Antibody Fv variants against the phosphocarrier protein HPr

The binder covers a mostly helical surface of HPr, a phosphocarrier protein from Gammaproteobacteria. The site takes in a helix with mixed charged and nonpolar side chains, the loop after it and part of the C-terminal helix. All structures and binding effects here are computed, and only experiments could confirm them.

Target sequence: MLTTQCTIVNAKGMHARAAAEVVKLAECYQSNITIKYQGKQVSADNLLNLLTLAANCGKTVEITAEGADEKQAIVALESLFHQGFYES

Starting Fv: VH: EVQLVQSGAEVKKPGASVKVSCKASGYTLTFYDMHWVRQAPGQGLEWIGYIIPGVGLPTYRRKFQGRVTMTADTSTSTVYMELSSLRSEDTAVYYCARDLPGSPVPFILGYWGQGTLVTVSS VL: DVQVTQSPSSLSASVGDRVTITCRSSQSIKDLFADDMLSWYLHKPGKAPQLLIYEASDRASGVPDRFSGSGSGTDFTLTISSLQPEDFATYYCQQINKGTVTFGQGTKVEIK

The two are predicted to dock like this:
């Protein structure tokens, strides 16, 4: 089980399109992935639950991956957040 | 221009090992994952696995677990795939392939090497 | 593992024909966007495979307009609207699931 912290850097934050990219990436990996923000913890493979986090630009979330490819999943998610969900 | 240049054809006997190289140019090796895919004569494409070059972290399809080793040398911008305990069924063209640039979805194989024929014969 | 079945295994067609190839995945993911992880490749003898379509419907750079992809869920289609002589090749669909890349068995398109 691996845990990391990622900061949201895109202006719109964790809105519908950004959350969709998280779901797409999470589904590529075998590991179970969860995201925690302000005491709420949700599965990264559920779009509606991700939206309930209401995580805005400048906020930091905690990402946990558990499974055979947990390190690969964490590296990919860190990159996705670092690149602002490819919003330009 | 992105280019993936692979090592030349090899002929091996059963039980031997082969190491195929894939030299990347036109981009920084550590920014993208490198995949290996093969095609045996008369067969379809078969994915072998991939490596994250910056971390040196490979993932292998279960079928190849224990026989394949993928490594990266960032100083030469080269990825290697070594397949051991070769059988006649391992005769194939082996391709390296890189992810598509700027895609949020991983595992889209946008750039391919020219292929390396590995022949395993008794 | 997700299983990906292409149909047909082979076909023969004339220049100018509309060709349709289907790809069926054994597993559908409930979330709206996970199924978009389907790609199409073209492979000619003696050449490397070439990406045609990614995310079910997005055409890769330099790919002619006659190639289009569609579908969702478990059923996906590659269409060649007007077959050209250079389009005879084997076509593969590809899906990603749980860290595993799976190719369909291929569809060989032969020009009469």
């Amino acid at each position: 089980m691996l845990t990391t912290q990622c900061t949201i850097v895109n202006a719109k934050g964790m809105h519908a399109r950004a959350a969709a990219e998280v779901v797409k990436l999470a589904e590529c990996y075998q590991s179970n992935i969860t995201i925690k923000y302000q005491g709420k913890q949700v599965s990264a493979d559920n779009l509606l639950n991700l939206l309930t986090l209401a995580a805005n630009c400048g906020k930091t979330v905690e990402i946990t991956a558990e499974g055979a490819d947990e390190k690969q999943a964490i590296v990919a998610l860190e990159s996705l957040f670092h690149q602002g969900f490819y919003e330009s | 221009e992105v280019q993936l240049v692979q090592s030349g054809a090899e002929v091996k006997k059963p039980g031997a090992s082969v190491k195929v190289s894939c030299k990347a140019s036109g981009y920084t090796l550590t920014f993208y994952d490198m995949h290996w895919v093969r095609q045996a004569p008369g067969q379809g494409l078969e994915w072998i696995g991939y490596i994250i070059p910056g971390v040196g972290l490979p993932t292998y399809r279960r079928k190849f677990q224990g026989r394949v080793t993928m490594t990266a040398d960032t100083s030469t911008s080269t990825v290697y795939m070594e397949l051991s305990s070769l059988r006649s069924e391992d005769t194939a063209v082996y391709y390296c392939a890189r992810d598509l640039p700027g895609s949020p979805v991983p595992f889209i194989l946008g750039y391919w090497g020219q292929g390396t024929l590995v022949t395993v014969s008794s | 593992d997700v299983q990906v079945t292409q149909s047909p295994s082979s076909l023969s067609a004339s220049v100018g024909d509309r060709v349709t190839i289907t790809c069926r995945s054994s597993q559908s993911i409930k979330d709206l966007f996970a199924d978009d992880m389907l790609s199409w490749y073209l492979h000619k003898p003696g050449k490397a495979p070439q990406l045609l379509i990614y995310e079910a419907s997005d055409r890769a750079s330099g790919v002619p307009d006659r190639f289009s992809g569609s579908g969702s869920g478990t059923d996906f289609t590659l269409t060649i609207s007007s077959l050209q002589p250079e389009d005879f090749a084997t076509y593969y669909c590809q899906q990603i699931n749980k860290g595993t890349v799976t190719f369909g068995q291929g569809t060989k398109v032969e020009i009469k």

Binder residues carry H: or L: for the heavy or light chain, and target residues have no prefix. Numbering is sequential along each chain and follows no antibody scheme.

In the starting design, CDR-H3 lies along Glu21, Lys24, Leu25, Cys28 and Tyr29, while CDR-H2 covers Lys71 and Gln72. CDR-L1 meets the helix from Ala20 to Cys28, L:Glu55 forms a salt bridge with Lys24, and CDR-L3 hydrogen bonds to the backbone at the helix end. Each trial is compared with the parent, the best design so far.

In trial 1, H:V105W/H:F107Y, when placed in the parent, shifts predicted binding sharply for the worse. In the parent's CDR-H3, H:Val105 rests on Lys24 and H:Phe107 on Cys28 and Tyr29. The variant cannot be placed reliably, so its contacts are unknown. A bulky indole or an added hydroxyl may not fit so close to the helix.

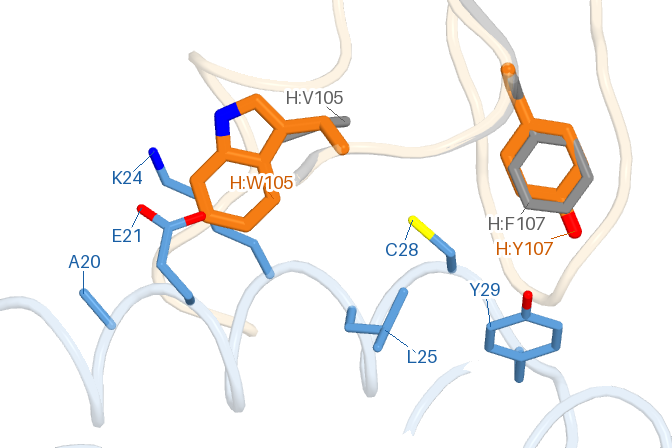
H:V105W/H:F107Y is overlaid on the parent's pose near Lys24, Cys28 and Tyr29, with old side chains gray, new ones orange and target residues blue. The close-ups each come from a single predicted structure, whose polar contacts are dashed; the description keeps to bonds found in a majority of the models.

In trial 2, the H:P104F/L:F33M variant, set against the parent, is a weaker predicted binder. H:Pro104 of CDR-H3 ordinarily touches Glu21 and Tyr86, and L:Phe33 of CDR-L1 covers Ala20, Lys24 and Leu47. No dependable pose emerges for the variant. Losing either proline's rigidity or the flat aromatic face in CDR-L1 could be responsible.

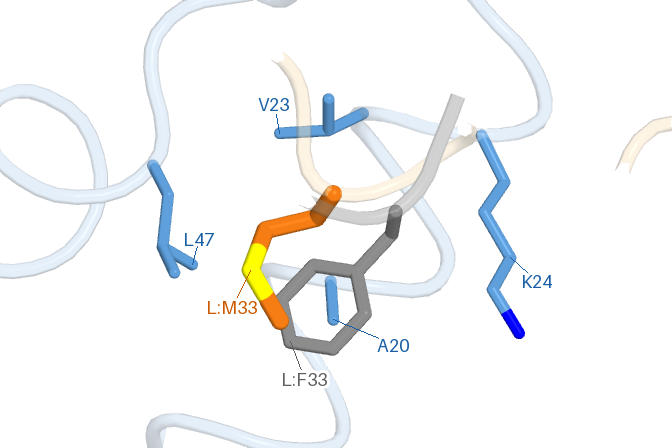
L:F33M is shown with Ala20, Val23, Lys24 and Leu47.

Checked in silico, H:V105I/L:D31G in trial 3 looks like a large upgrade, and it becomes the parent. H:Ile105, one carbon larger than valine, keeps Lys24 and also reaches Cys28. In CDR-L1, L:Asp31 has no lasting contact, and the glycine replacing it only grazes Glu27. Nearby contacts shift, with H:Ile52 gaining Val75 and L:Phe33 losing Leu47. Fuller packing on the helix and less negative charge near Glu27 may both help, but their shares cannot be separated.

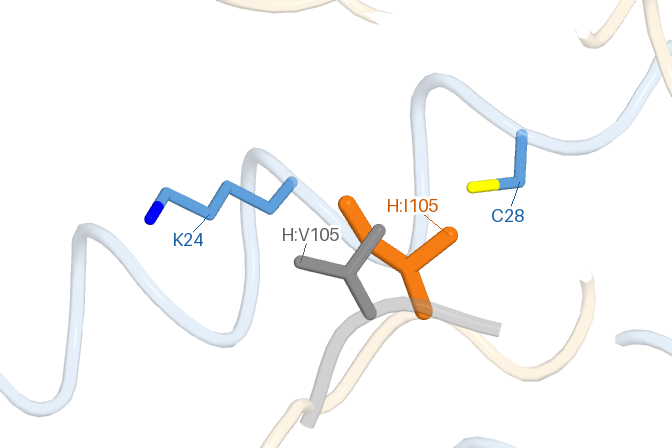
H:V105I is shown with Lys24 and Cys28.

In trial 4, placing H:T59V/L:G99L in the parent gives a strongly unfavorable shift in computed binding. In CDR-H2, valine still touches Gln72 but lacks the hydroxyl for H:Thr59's hydrogen bond. In CDR-L3, L:Gly99's backbone bond to Cys28 gives way to leucine contacts with Tyr29 and Asp69. H:Phe107 loses Cys28 and Tyr29, which suggests that the leucine crowds it out.

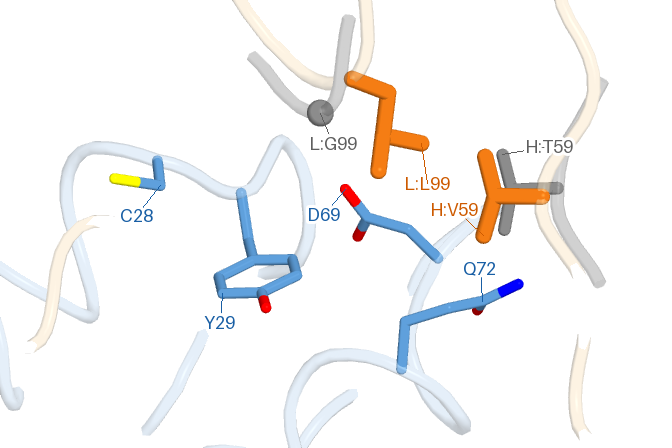
H:T59V/L:G99L is shown with Cys28, Tyr29, Asp69 and Gln72.

The H:G54S/H:P104V variant of trial 5 is predicted to bind more strongly than the parent and replaces it. H:Pro104 lies against Glu21, Lys24 and Tyr86, whereas valine meets Lys24, Leu25 and Leu80, plausibly a better nonpolar fit between the helices. H:Ser54 in CDR-H2 brushes Val75, where glycine has no stable contact. L:Asp36 also gains a salt bridge to Lys24, though backbone hydrogen bonds from the binder to Tyr86 and Glu27 are lost.

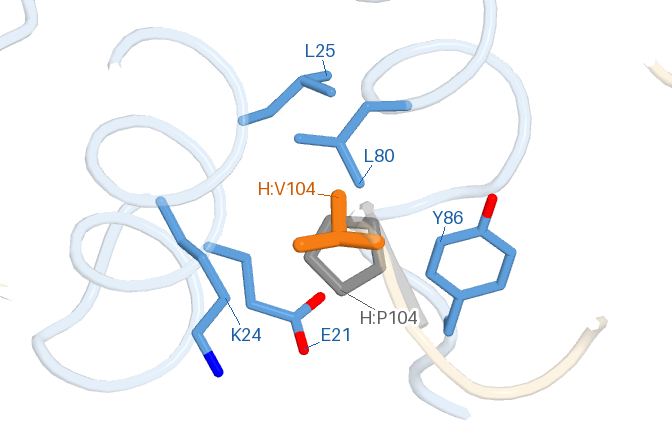
H:P104V is shown with Glu21, Lys24, Leu25, Leu80 and Tyr86.

Modelled in trial 6, L:F33E/L:K98N looks like a severe downgrade. The parent's L:Phe33 covers Ala20, Val23 and Lys24 while its backbone bonds to Glu27, and L:Lys98 in CDR-L3 lies along Tyr29 and Gln30. The variant's pose is too uncertain to read. A carboxylate probably suits the ring's nonpolar patch poorly, and asparagine lacks lysine's reach.

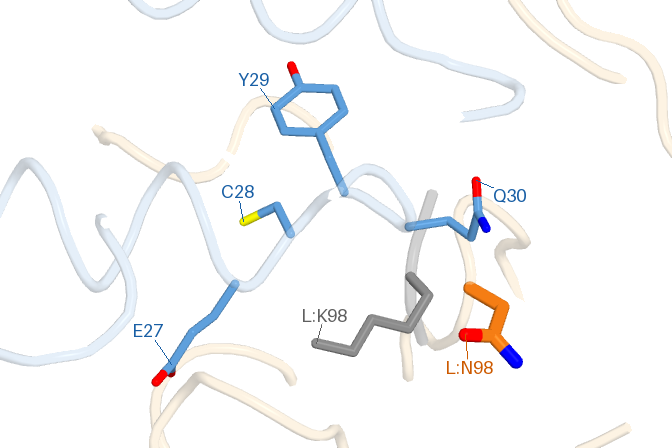
L:K98N is overlaid on the parent's pose beside Glu27, Cys28, Tyr29 and Gln30.

In trial 7, H:P106V/L:F33V, introduced into the parent, greatly weakens predicted binding. H:Val106 in CDR-H3 keeps proline's contacts with Leu25 and Cys28, but neighboring H:Ile105 comes off Lys24 and Cys28. L:Val33 retains Val23 and Lys24 while losing Ala20 and the backbone bond to Glu27. Proline may hold its loop in shape, and valine may be too small to replace phenylalanine.

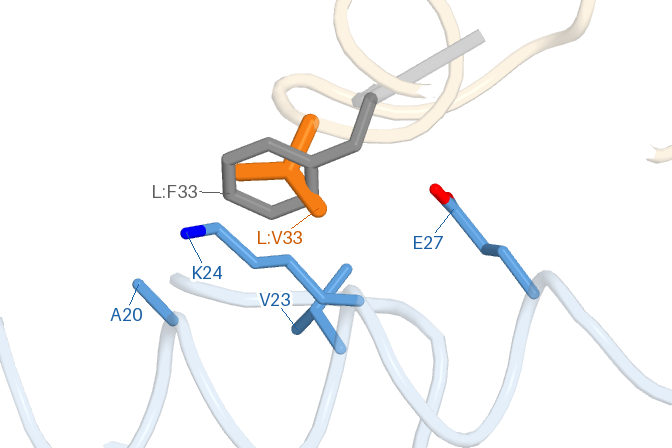
L:F33V is shown with Ala20, Val23, Lys24 and Glu27.

In trial 8, the H:F31D/H:D99P variant is a stronger computed binder than the parent and is carried forward. Neither H:31 in CDR-H1 nor H:99 in CDR-H3 touches the target consistently, before or after, so the contacts do not explain the gain. One possibility is that proline stiffens the base of CDR-H3.

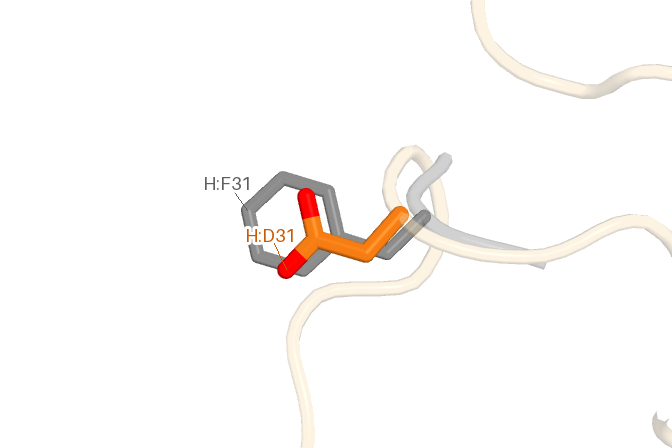
H:F31D is shown with no target residue close enough to draw.

Checked computationally, H:T59A/H:V104K in trial 9 looks like a downgrade. Alanine loses the hydrogen bond to Gln72 and scarcely reaches it. H:Lys104 touches Glu21 and Tyr86 but gives up valine's contacts with Lys24, Leu25 and Leu80, and it brings a positive charge close to Arg17. The missing bond, lost packing and repulsion could each contribute.

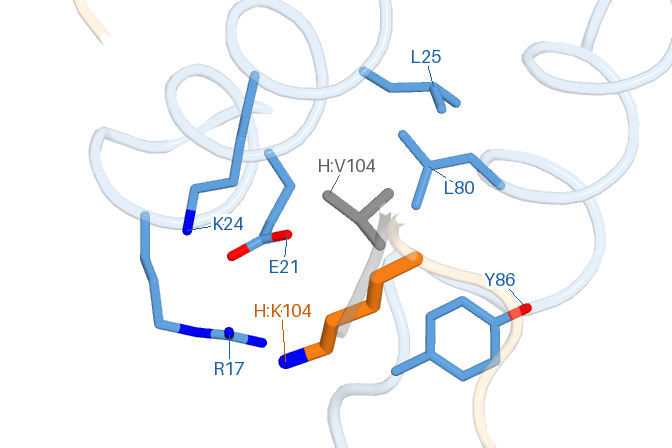
H:V104K is shown with Arg17, Glu21, Leu25, Leu80 and Tyr86.

In trial 10, L:L32N/L:K98F, when placed in the parent, shifts modelled binding very unfavorably. In the parent, L:Leu32 of CDR-L1 sits on Val23 and Leu47 with a backbone bond to Glu27, and L:Lys98 lies on Tyr29 and Gln30. The variant adopts a different pose, with L:Asn32 at Leu2 and Thr3 and L:Phe98 at Ser79 and His82. These new contacts probably reflect a light chain that has lost its original footing.

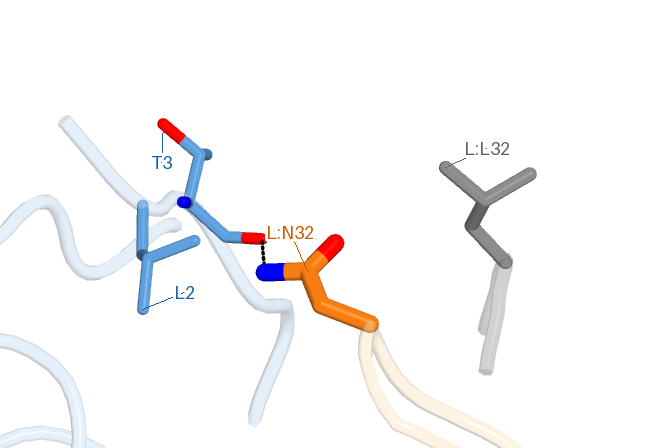
L:L32N is shown near Leu2 and Thr3, with the parent overlaid on the variant's pose.

Set against the parent, the L:F33E/L:M37Y variant of trial 11 is expected to bind more weakly. L:Glu33 keeps none of phenylalanine's contacts with Ala20, Val23, Lys24 and Glu27. Further along CDR-L1, L:Met37 touches Glu27 and Cys28, while tyrosine hydrogen bonds to Glu27 and leaves Cys28. The new bond apparently cannot make up for the lost packing.

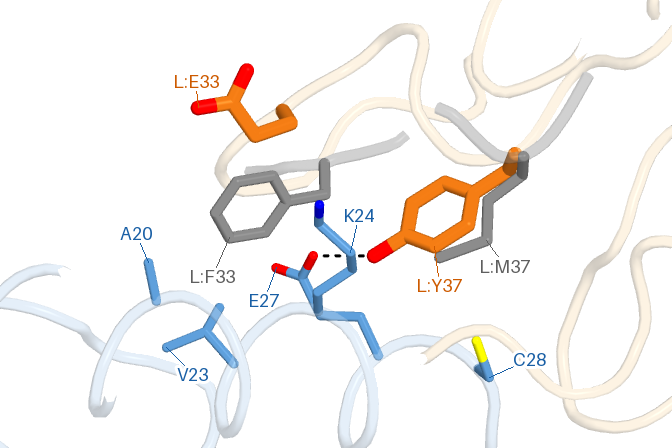
L:F33E/L:M37Y is shown with Ala20, Val23, Lys24, Glu27 and Cys28.

In silico, H:V104L/L:L32I in trial 12 looks like a major downgrade. H:Leu104 keeps Glu21 and Leu80 but trades Lys24 and Leu25 for Tyr86. L:Ile32 keeps Val23 and the Glu27 bond but misses Leu47, and the L:Asp36 salt bridge disappears. Both mutations preserve nonpolar character, so side-chain shape seems to matter at one or both positions.

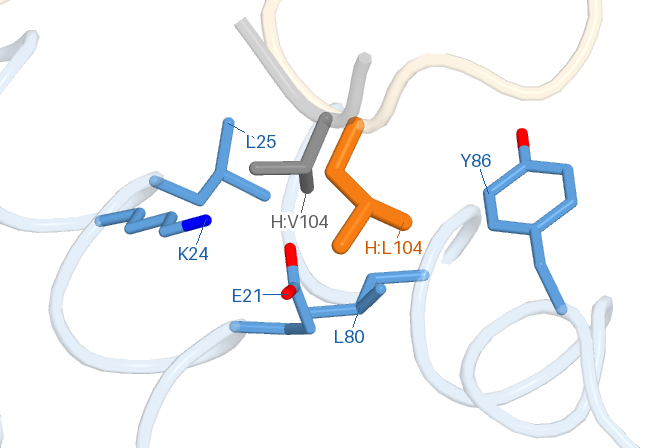
H:V104L is shown with Glu21, Lys24, Leu25, Leu80 and Tyr86.

In trial 13, L:G31D/L:L32F, placed in the parent, leaves predicted binding about where it was, and the parent is kept. Where glycine only grazes Glu27, L:Asp31 rests against it, bringing like charges together. L:Phe32 loses Val23 but keeps Leu47 and the backbone bond to Glu27. Both changes may be tolerated, or their effects may cancel.

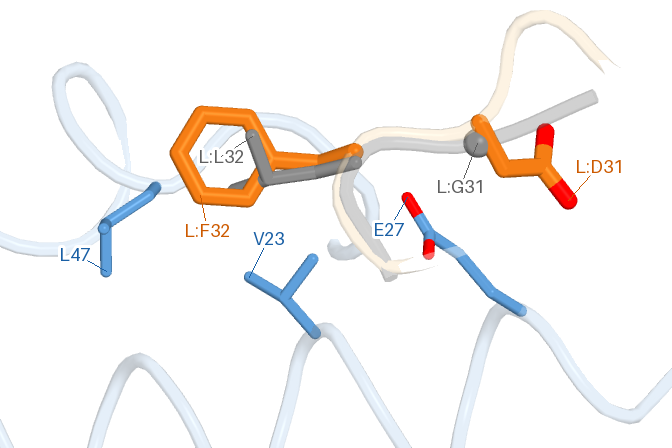
L:G31D/L:L32F is shown with Val23, Glu27 and Leu47.

The H:V104P/H:I105L variant of trial 14 is a weaker predicted binder than the parent. The restored proline touches Glu21, Leu80 and Tyr86, without valine's hold on Lys24 and Leu25. H:Leu105 keeps Lys24 but lacks isoleucine's contact with Cys28, and the L:Asp36 salt bridge is lost. Beta-branched side chains may fit this stretch of helix better.

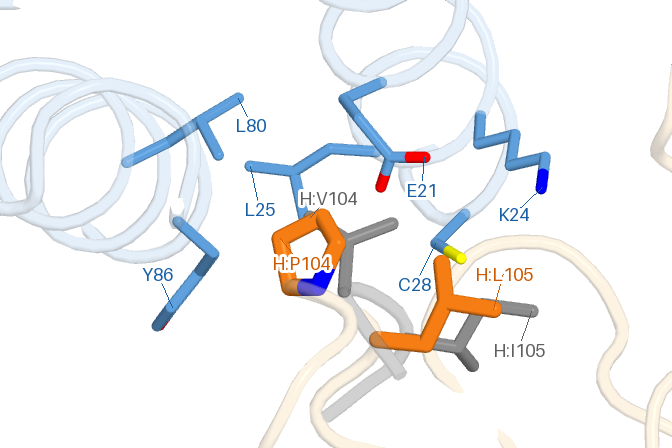
H:V104P/H:I105L is shown with Glu21, Lys24, Leu25, Cys28, Leu80 and Tyr86.

As computed in trial 15, H:D33F/L:K30E looks like a step down. Neither H:Asp33 in CDR-H1 nor L:Lys30 in CDR-L1 has a persistent target contact. The phenylalanine just skims Tyr29 and Ala76, the glutamate stays clear, and L:Lys98 loses Tyr29. These small changes do not clearly account for the result.

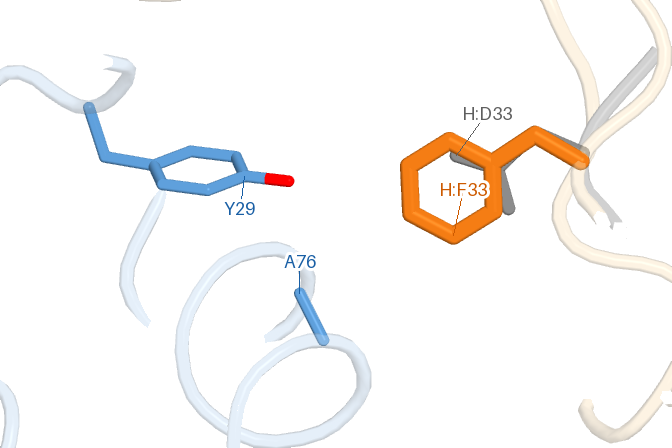
H:D33F is shown with Tyr29 and Ala76.

In trial 16, H:I105H/L:G99M, when placed in the parent, lowers predicted binding steeply. Histidine loses Lys24 and hardly reaches Cys28, both of which H:Ile105 contacts. L:Met99 keeps glycine's backbone bond to Cys28 and adds Asp69, yet H:Pro106 leaves Leu25 and H:Phe107 leaves Cys28 and Tyr29. The same losses accompany L:Leu99, suggesting that a large side chain here displaces CDR-H3.

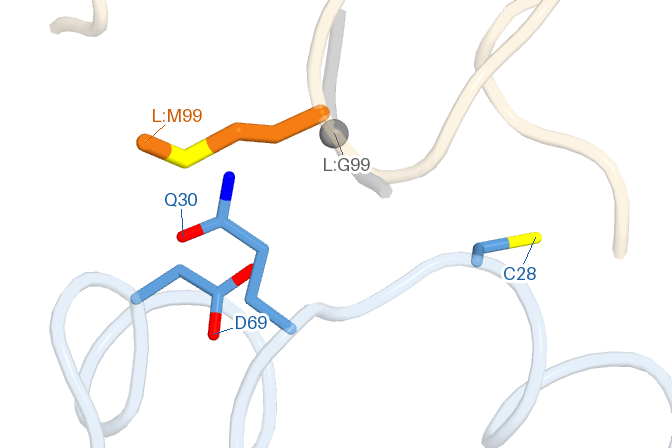
L:G99M is shown with Cys28, Gln30 and Asp69.

The best design overall comes from trial 8 and carries H:F31D/H:G54S/H:D99P/H:P104V/H:V105I/L:D31G. Its interface is modelled with confidence, and it is predicted to bind far better than the start.

Final Fv: VH: EVQLVQSGAEVKKPGASVKVSCKASGYTLTDYDMHWVRQAPGQGLEWIGYIIPSVGLPTYRRKFQGRVTMTADTSTSTVYMELSSLRSEDTAVYYCARPLPGSVIPFILGYWGQGTLVTVSS VL: DVQVTQSPSSLSASVGDRVTITCRSSQSIKGLFADDMLSWYLHKPGKAPQLLIYEASDRASGVPDRFSGSGSGTDFTLTISSLQPEDFATYYCQQINKGTVTFGQGTKVEIK

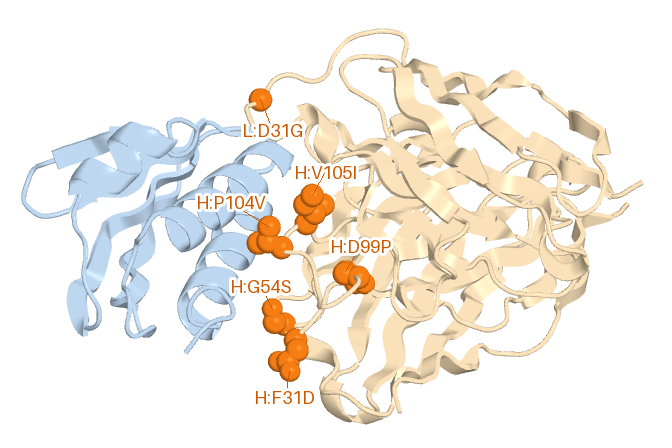
The final complex is shown with the target pale blue, the binder pale orange and side chains that differ from the start as orange spheres.

The predictions favor a closely fitted nonpolar CDR-H3: H:Val104 against Leu25 and Leu80, H:Ile105 across Lys24 and Cys28, H:Pro106 on Leu25, and H:Phe107 on Cys28 and Tyr29. In CDR-L1 they favor L:Phe33 over Ala20, Val23 and Lys24, L:Met37 on Glu27 and Cys28, and a nonpolar residue at L:32 that reaches Leu47, either leucine or possibly phenylalanine. Around this core, L:Asp36 and L:Glu55 pair with Lys24, H:Thr59 hydrogen bonds to Gln72, L:Lys98 lies along Tyr29 and Gln30, and L:Gly99 bonds to the Cys28 backbone.

The predictions disfavor variants with large or charged residues at H:104, aromatic rings at H:105, bulk at L:99, no hydroxyl at H:59 or no ring at L:33. Because the mutations come in pairs, each preference for a single position remains an inference.